# A minibinder against a Gemmatimonadota thioredoxin family protein

The target was a thioredoxin family protein from Gemmatimonadota, possibly a single domain of it: MKPCRSARTSPSSPSAAWRSGSCSARNPGGPCVGYVTTMGDLDFRALWDRALTYEEFVKQSREHCSLWTGVYRLARIPPWALEQACEQGRTFRLLVLAEDWCGDASNTIPYVAKLGAQGHCLEMRVLRRDENPEVMDRYVSGSARAIPIVILLDDAWREVGHWGSRPAELQAWVLEARKTTPKEELYPQIRRWYAKDKGESTLREILALLPRETSTVAATTDDSQ

The starting design was a 63-residue minibinder: MKLTADQLLDQALEYVKNPDAEPLEDYEFTEDEKDTLRFYGVGYIDEPHGKELAKYIEKIINR

A model of the two together, with the target as the first chain:
Amino acid sequence: MKPCRSARTSPSSPSAAWRSGSCSARNPGGPCVGYVTTMGDLDFRALWDRALTYEEFVKQSREHCSLWTGVYRLARIPPWALEQACEQGRTFRLLVLAEDWCGDASNTIPYVAKLGAQGHCLEMRVLRRDENPEVMDRYVSGSARAIPIVILLDDAWREVGHWGSRPAELQAWVLEARKTTPKEELYPQIRRWYAKDKGESTLREILALLPRETSTVAATTDDSQ
Amino acid sequence: MKLTADQLLDQALEYVKNPDAEPLEDYEFTEDEKDTLRFYGVGYIDEPHGKELAKYIEKIINR
Repeated sequence: MKPCRSARTSPSSPSAAWRSGSCSARNPGGPCVGYVTTMGDLDFRALWDRALTYEEFVKQSREHCSLWTGVYRLARIPPWALEQACEQGRTFRLLVLAEDWCGDASNTIPYVAKLGAQGHCLEMRVLRRDENPEVMDRYVSGSARAIPIVILLDDAWREVGHWGSRPAELQAWVLEARKTTPKEELYPQIRRWYAKDKGESTLREILALLPRETSTVAATTDDSQ
Repeated sequence: MKLTADQLLDQALEYVKNPDAEPLEDYEFTEDEKDTLRFYGVGYIDEPHGKELAKYIEKIINR
């Protein structure tokens, strides 16, 4: 994995861009800017074709560069995850909505990228949230535009499921802790949680989106199409 | 004496901030503890004292 060596472009947003790792850059005054067509499903094939590989995304990144490269370097993908990724005997695509400044993304997506790189049954690409409002608008949780979002696509370019923005255990803890503590004070504890989890929860939850080999996926229980 | 992962991080951070604090250089790390500390070093790199923490972690786990 190449580091963020091109980050010399502009330190124009260092301290002013301090987001304390918040991955919900809320748009407080604006309605959904989603120029989301009222008619449309997303065109996932077109989105995929313009999406970045993990390597391209990290090269263009300006924030958390050591985290993006360091987590990827340290990540170890367990054999069970590689096996589960291939249980269906076919390839799936993971389309990720993320930004480099997002602490949750930089602590989770490197594992997903490495799973894809070491397995041959999952491929991953990244879209930037701020450049793809139409995608973000489809995955808003309440009023939050939380990232990362991992969208699982089948070989017919249909969404099978999605995941984000945090592992369920961590999210439950954050929601409870936020009742009495500002989020910025929680971020070091969130980083600590990720360091202890080492990607286990992220991988398990994302891979749980895949159909199981022995499941009665007998594909279509209804003819509703 | 066996410390939890959180206590290991707290002690490492405290020593980096204040060299009079208790060091970890004599602690016997398991491989899992070393691995967790490596992740801490990466995760805190952009925090105050994060670079010093990463250097200290590498020093103490690679003895």

All structures were modelled, and every change in binding came from calculation rather than experiment.

The binder's second helix lay across two helical stretches of the target, one around L67 and L74, the other running from P188 to K196. Binder residues F39, Y40 and V42 supplied nonpolar contacts, while D6, D10, D32, D35 and E47 formed salt bridges with target arginines and lysines. Each trial was compared with the best design so far, called the baseline.

Trial 1. E47L was predicted to be strongly deleterious. In a binder loop, E47 had lain against the target's R191 and paired with its charge. Leucine can do no such pairing and accepts no side-chain hydrogen bonds. The variant could not be placed reliably on the target.

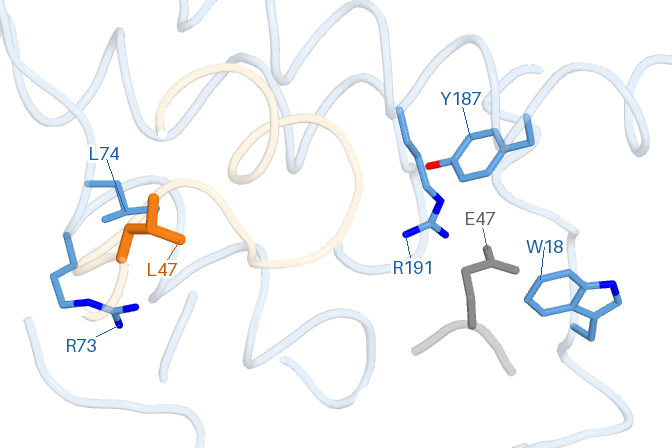
E47L overlaid on the earlier pose near target Y187 and R191, with the old side chain gray, the new one orange and target residues blue. Dashes in these pictures mark polar contacts in a single prediction; a bond that most other predictions lack is treated as absent in the text.

Trial 2. Y40R was heavily disfavored by the calculation. The tyrosine, on the second helix, had rested against target R192 and A195. Arginine removed the ring and brought positive charge to an already basic patch, which may explain why no dependable pose emerged.

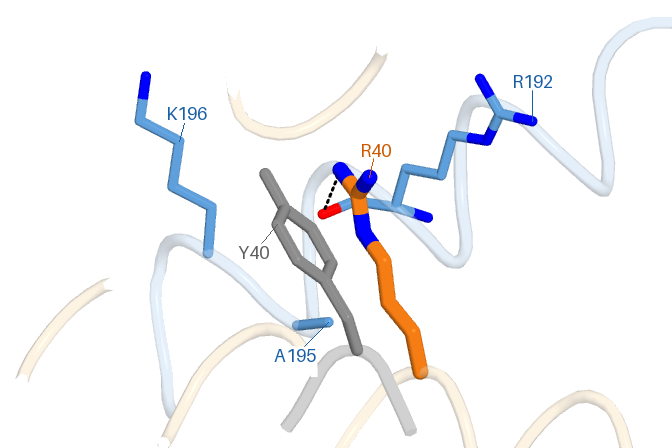
Y40R with target R192, A195 and K196.

Trial 3. D6E was expected to give a much weaker binder. From the first helix, aspartate had formed salt bridges to both R192 and K196 of the target. Glutamate, one methylene longer, kept only K196, and binder D32 lost its backbone hydrogen bond to target K198. Reach apparently mattered as well as charge.

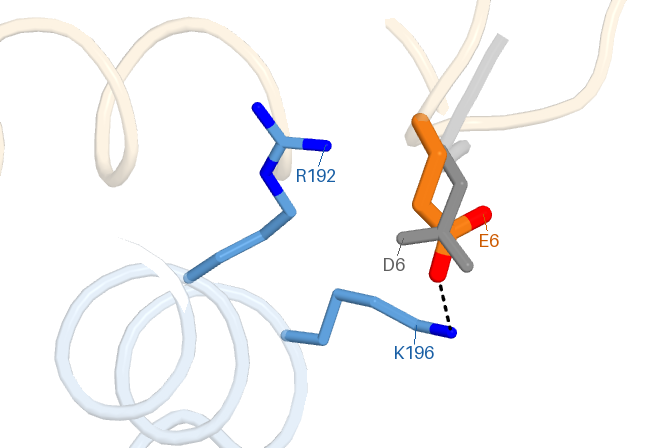
D6E beside target R192 and K196.

Trial 4. D35K was predicted to weaken binding sharply. This second-helix aspartate had paired with target R76 and touched K198. Reversing its charge probably turned attraction into repulsion, and the binder's placement became uncertain.

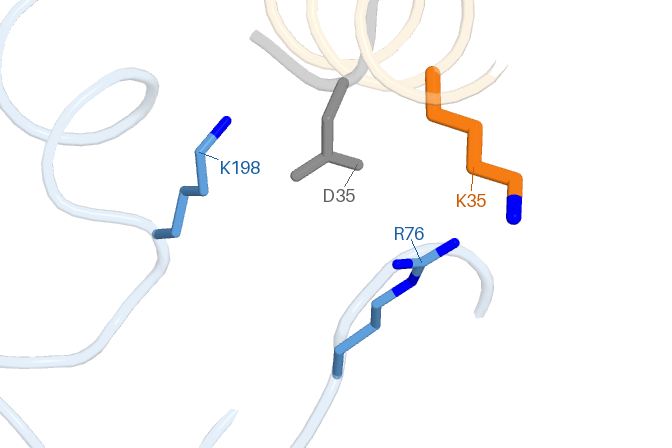
D35K with target R76 and K198.

Trial 5. E47Q was predicted to be beneficial and became the baseline. Glutamine still lay against target R191 but gave up the salt bridge. Elsewhere, binder D32 lost its backbone hydrogen bond to K198, and binder R38 came near the like charge of target R76. These contacts did not explain the gain. Taken with E47L, the result suggested that position 47 needed polarity but could do without charge.

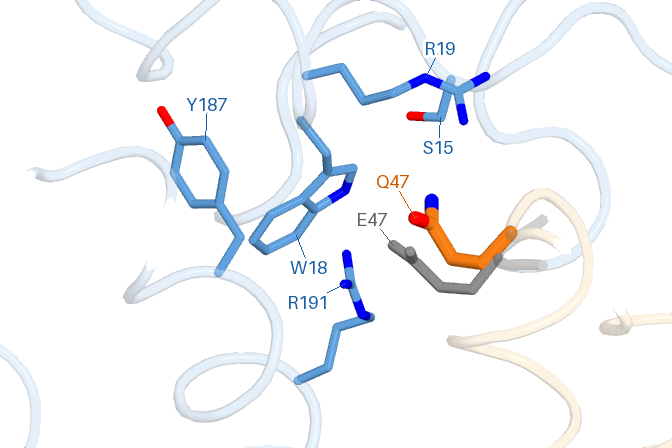
E47Q near target W18, Y187 and R191.

Trial 6. D6E, repeated on the new baseline, was again strongly disfavored by the calculation. Here D6 had made a backbone hydrogen bond to target R192 and a salt bridge to K196, and glutamate retained only the latter. Binder Y44 gained a hydrogen bond to R192, but A5, D35 and T36 lost packing against target K196 or K198. The shorter acid seemed the better fit in both settings.

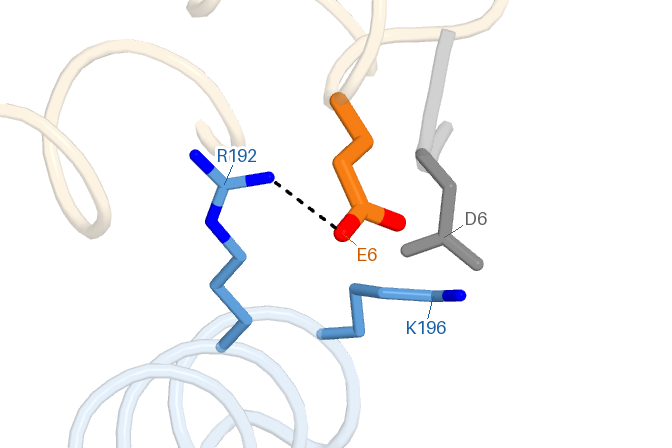
D6E in the E47Q background, with target R192 and K196.

Trial 7. Q47R was expected to yield a weaker binder. Whereas glutamine had leaned on target R191, arginine found no lasting partner, plausibly because the two positive side chains repelled each other.

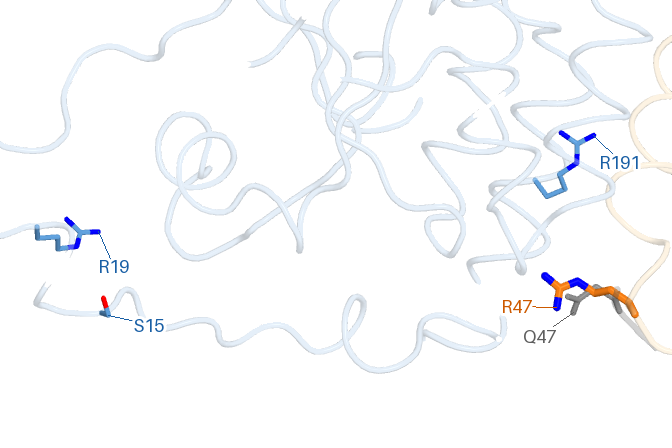
Q47R near target S15, R19 and R191.

Trial 8. R38E was predicted to be highly deleterious. On the second helix, R38 had packed against target L74 while lying close to R76. An acid might have relieved that pairing of like charges, yet the variant had no reliable pose. Arginine's long aliphatic stem may have counted for more than the repulsion.

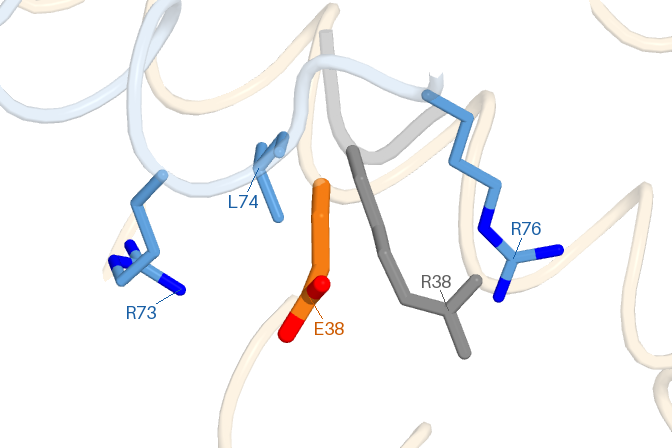
R38E with target R73, L74 and R76.

Trial 9. With F39W, predicted binding fell steeply. Phenylalanine had sat in the middle of the interface among target V71, L74, Y111, A195 and K198. Tryptophan kept these neighbors and added A75, but the binder shifted. Its D35 traded packing on K198 for a salt bridge, and T36 lost packing on K196. The larger ring probably could not fit without displacing the helix.

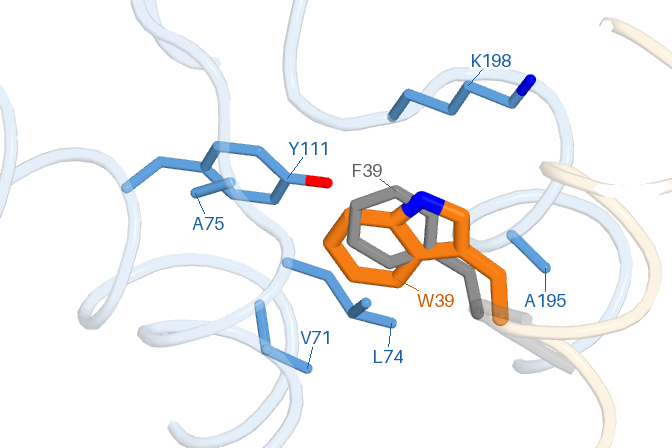
F39W among target V71, L74, A75, Y111, A195 and K198.

Trial 10. The calculation strongly disfavored T36I. The second-helix threonine had touched target K196 and hydrogen-bonded to K198. Isoleucine touched both lysines but lost the hydrogen bond, suggesting that the hydroxyl was worth more than added nonpolar surface.

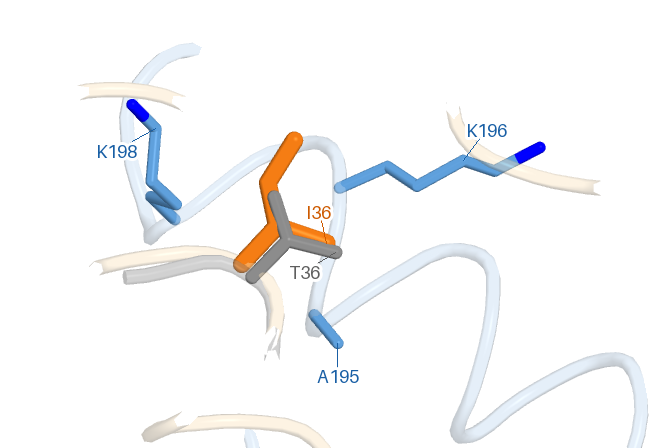
T36I with target A195, K196 and K198.

Trial 11. D10Y was expected to bind far more weakly. The first-helix salt bridge to target R192 disappeared, and tyrosine made no persistent contact in its place. Binder F39 gained a backbone hydrogen bond to R191, but V42 left target L67 and Q47 left R191. The charge pair may have helped seat the whole binder.

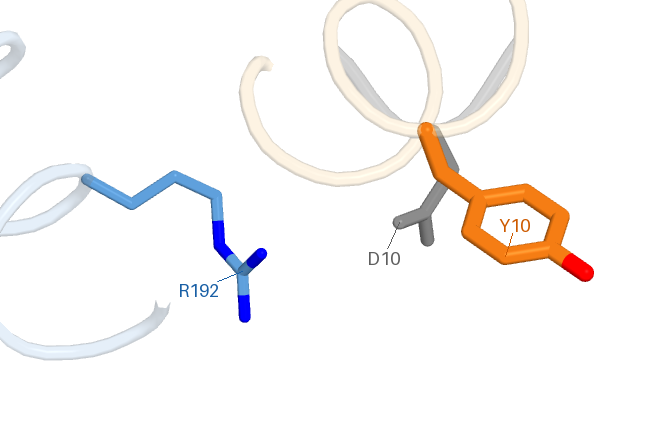
D10Y beside target R192.

Trial 12. G43H was favored by the calculation and joined E47Q in the baseline. Glycine, on the second helix, had only grazed target L67 and R191. Histidine reached V71, N107, Y111, Y194 and A195, and hydrogen-bonded to N107 and Y111. A ring with polar nitrogens appeared to suit this partly nonpolar, partly polar pocket. The pose shifted: binder L9 replaced A5 against target K196, D35 took over the K198 salt bridge from D32, and F39 met R76.

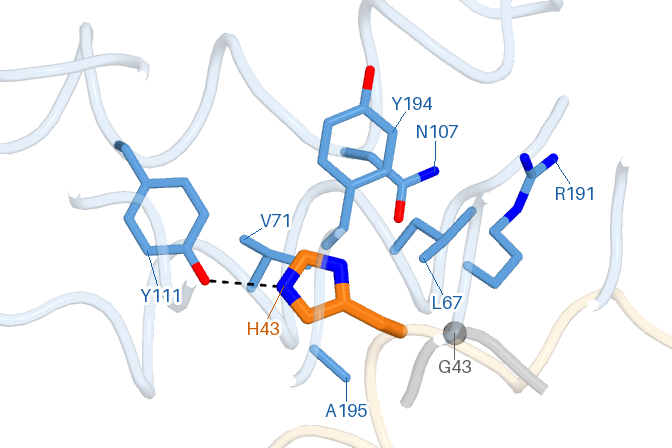
G43H among target V71, N107, Y111, Y194 and A195.

Trial 13. Y44E was predicted to be severely deleterious. The next residue along the helix, Y44 had packed against target P188, a common pairing of aromatic ring and proline. Glutamate offered no comparable surface, and despite the basic surroundings no trustworthy pose was found.

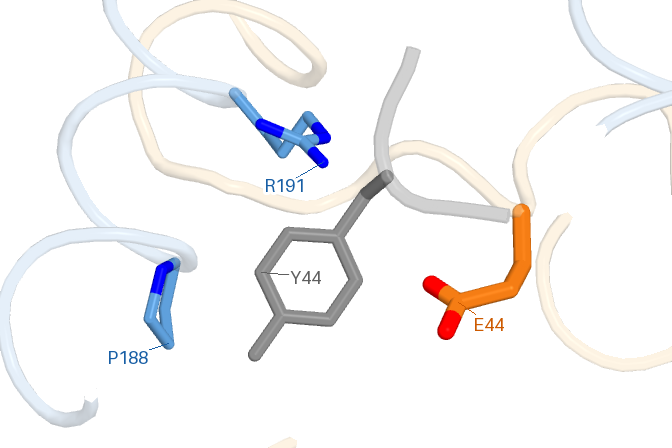
Y44E overlaid on the earlier pose, with target P188 and R191.

Trial 14. H49G was predicted to be roughly neutral and was not kept. Neither residue at this binder loop position made sustained contact with the target, consistent with a dispensable side chain.

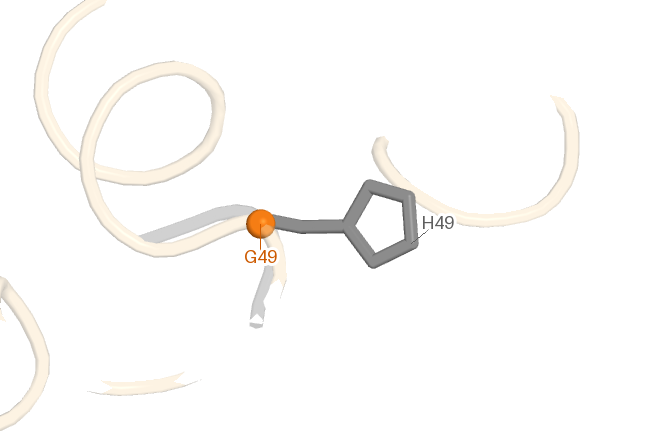
H49G, with no target residue near enough to draw.

Trial 15. D35V was expected to produce a much weaker binder. D35 by now paired with both R76 and K198 of the target, whereas valine only brushed K198. Binder Y44 gained contact with R191, but F39 left R76, D46 left L67, and Y40 lost a hydrogen bond to R192. Together with D35K, this pointed to a need for negative charge.

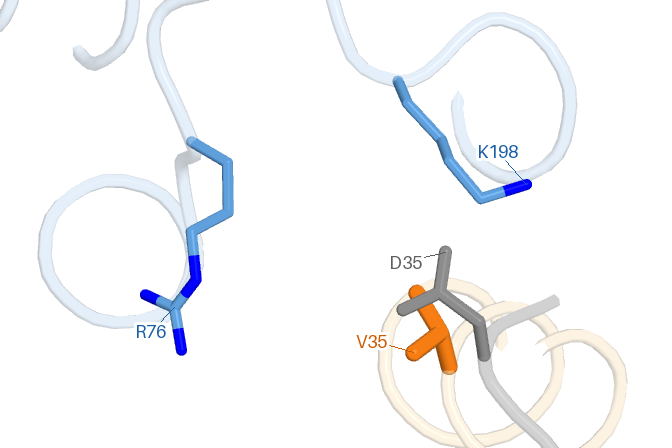
D35V with target R76 and K198.

Trial 16. L9F left predicted binding about unchanged, and the baseline kept its leucine. Both side chains packed from the first helix against target R192 and K196, whose aliphatic stems seemed to accept either shape.

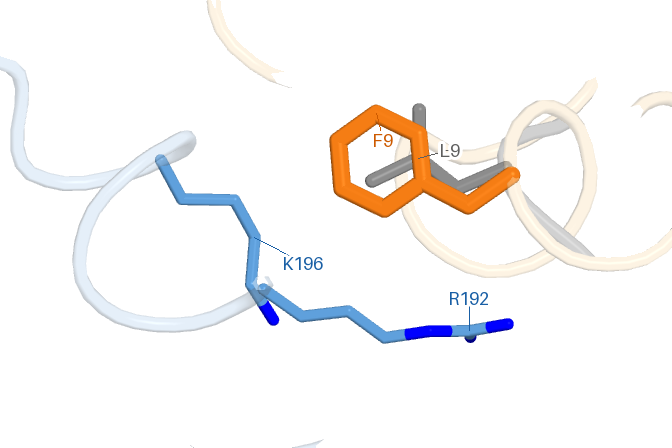
L9F against target R192 and K196.

Trial 17. A21N was strongly disfavored by the calculation. Neither residue in this binder loop held any contact with the target. Nevertheless the pose moved, separating binder F39, D46 and Q47 from target R76, L67 and P188, respectively. Direct contacts could not account for this, though an altered loop conformation might.

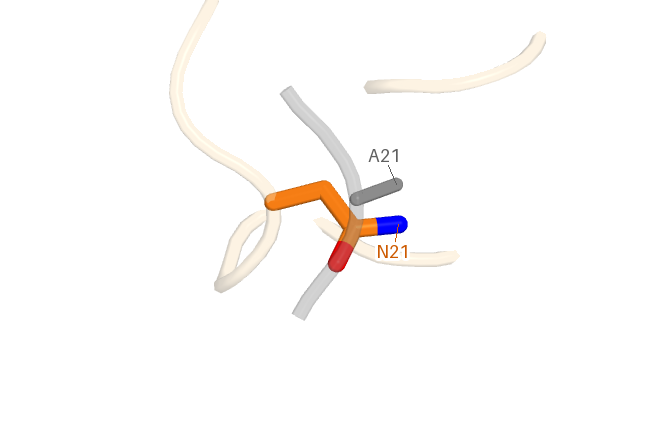
A21N, with the old binder overlaid on the new pose and no target residue near enough to draw.

The best design overall carried G43H+E47Q. It was expected to be a much stronger binder than the start, and its interface was modelled with confidence.

Its sequence was: MKLTADQLLDQALEYVKNPDAEPLEDYEFTEDEKDTLRFYGVHYIDQPHGKELAKYIEKIINR

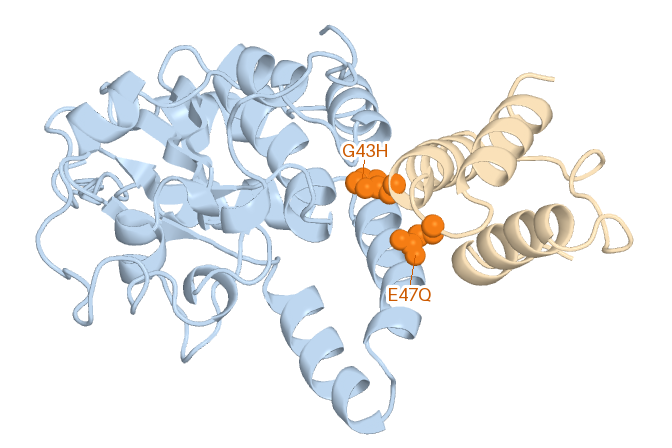
The final complex, with the target pale blue, the binder pale orange and the G43H and E47Q side chains as orange spheres.

For this target, the predictions favored a helix that set rings into the center of the site. Phenylalanine at binder position 39 lay among target L74, Y111 and A195, and histidine at 43 filled a pocket while hydrogen-bonding to N107 and Y111. Tyrosines at 40 and 44 covered target R192 and P188. Binder R38 and V42 packed against L74, and I45 against S66 and L67, although 42 and 45 were never varied.

Around that center, the predictions favored aspartates at binder positions 6, 10 and 35, facing target R192, K196, R76 and K198. They also preferred threonine's hydroxyl at 36 and a neutral, polar glutamine at 47. Position 9 accepted leucine or phenylalanine, and 49 tolerated glycine.

The calculations argued against positive charge at 35, 40 or 47, nonpolar replacements at 35, 36 or 47, and extra length or bulk at 6, 10 or 39. Even on this basic surface, glutamate was disfavored at 38 and 44, where it replaced side chains that packed against the target. Asparagine at 21 was also one to avoid, despite its distance from the interface.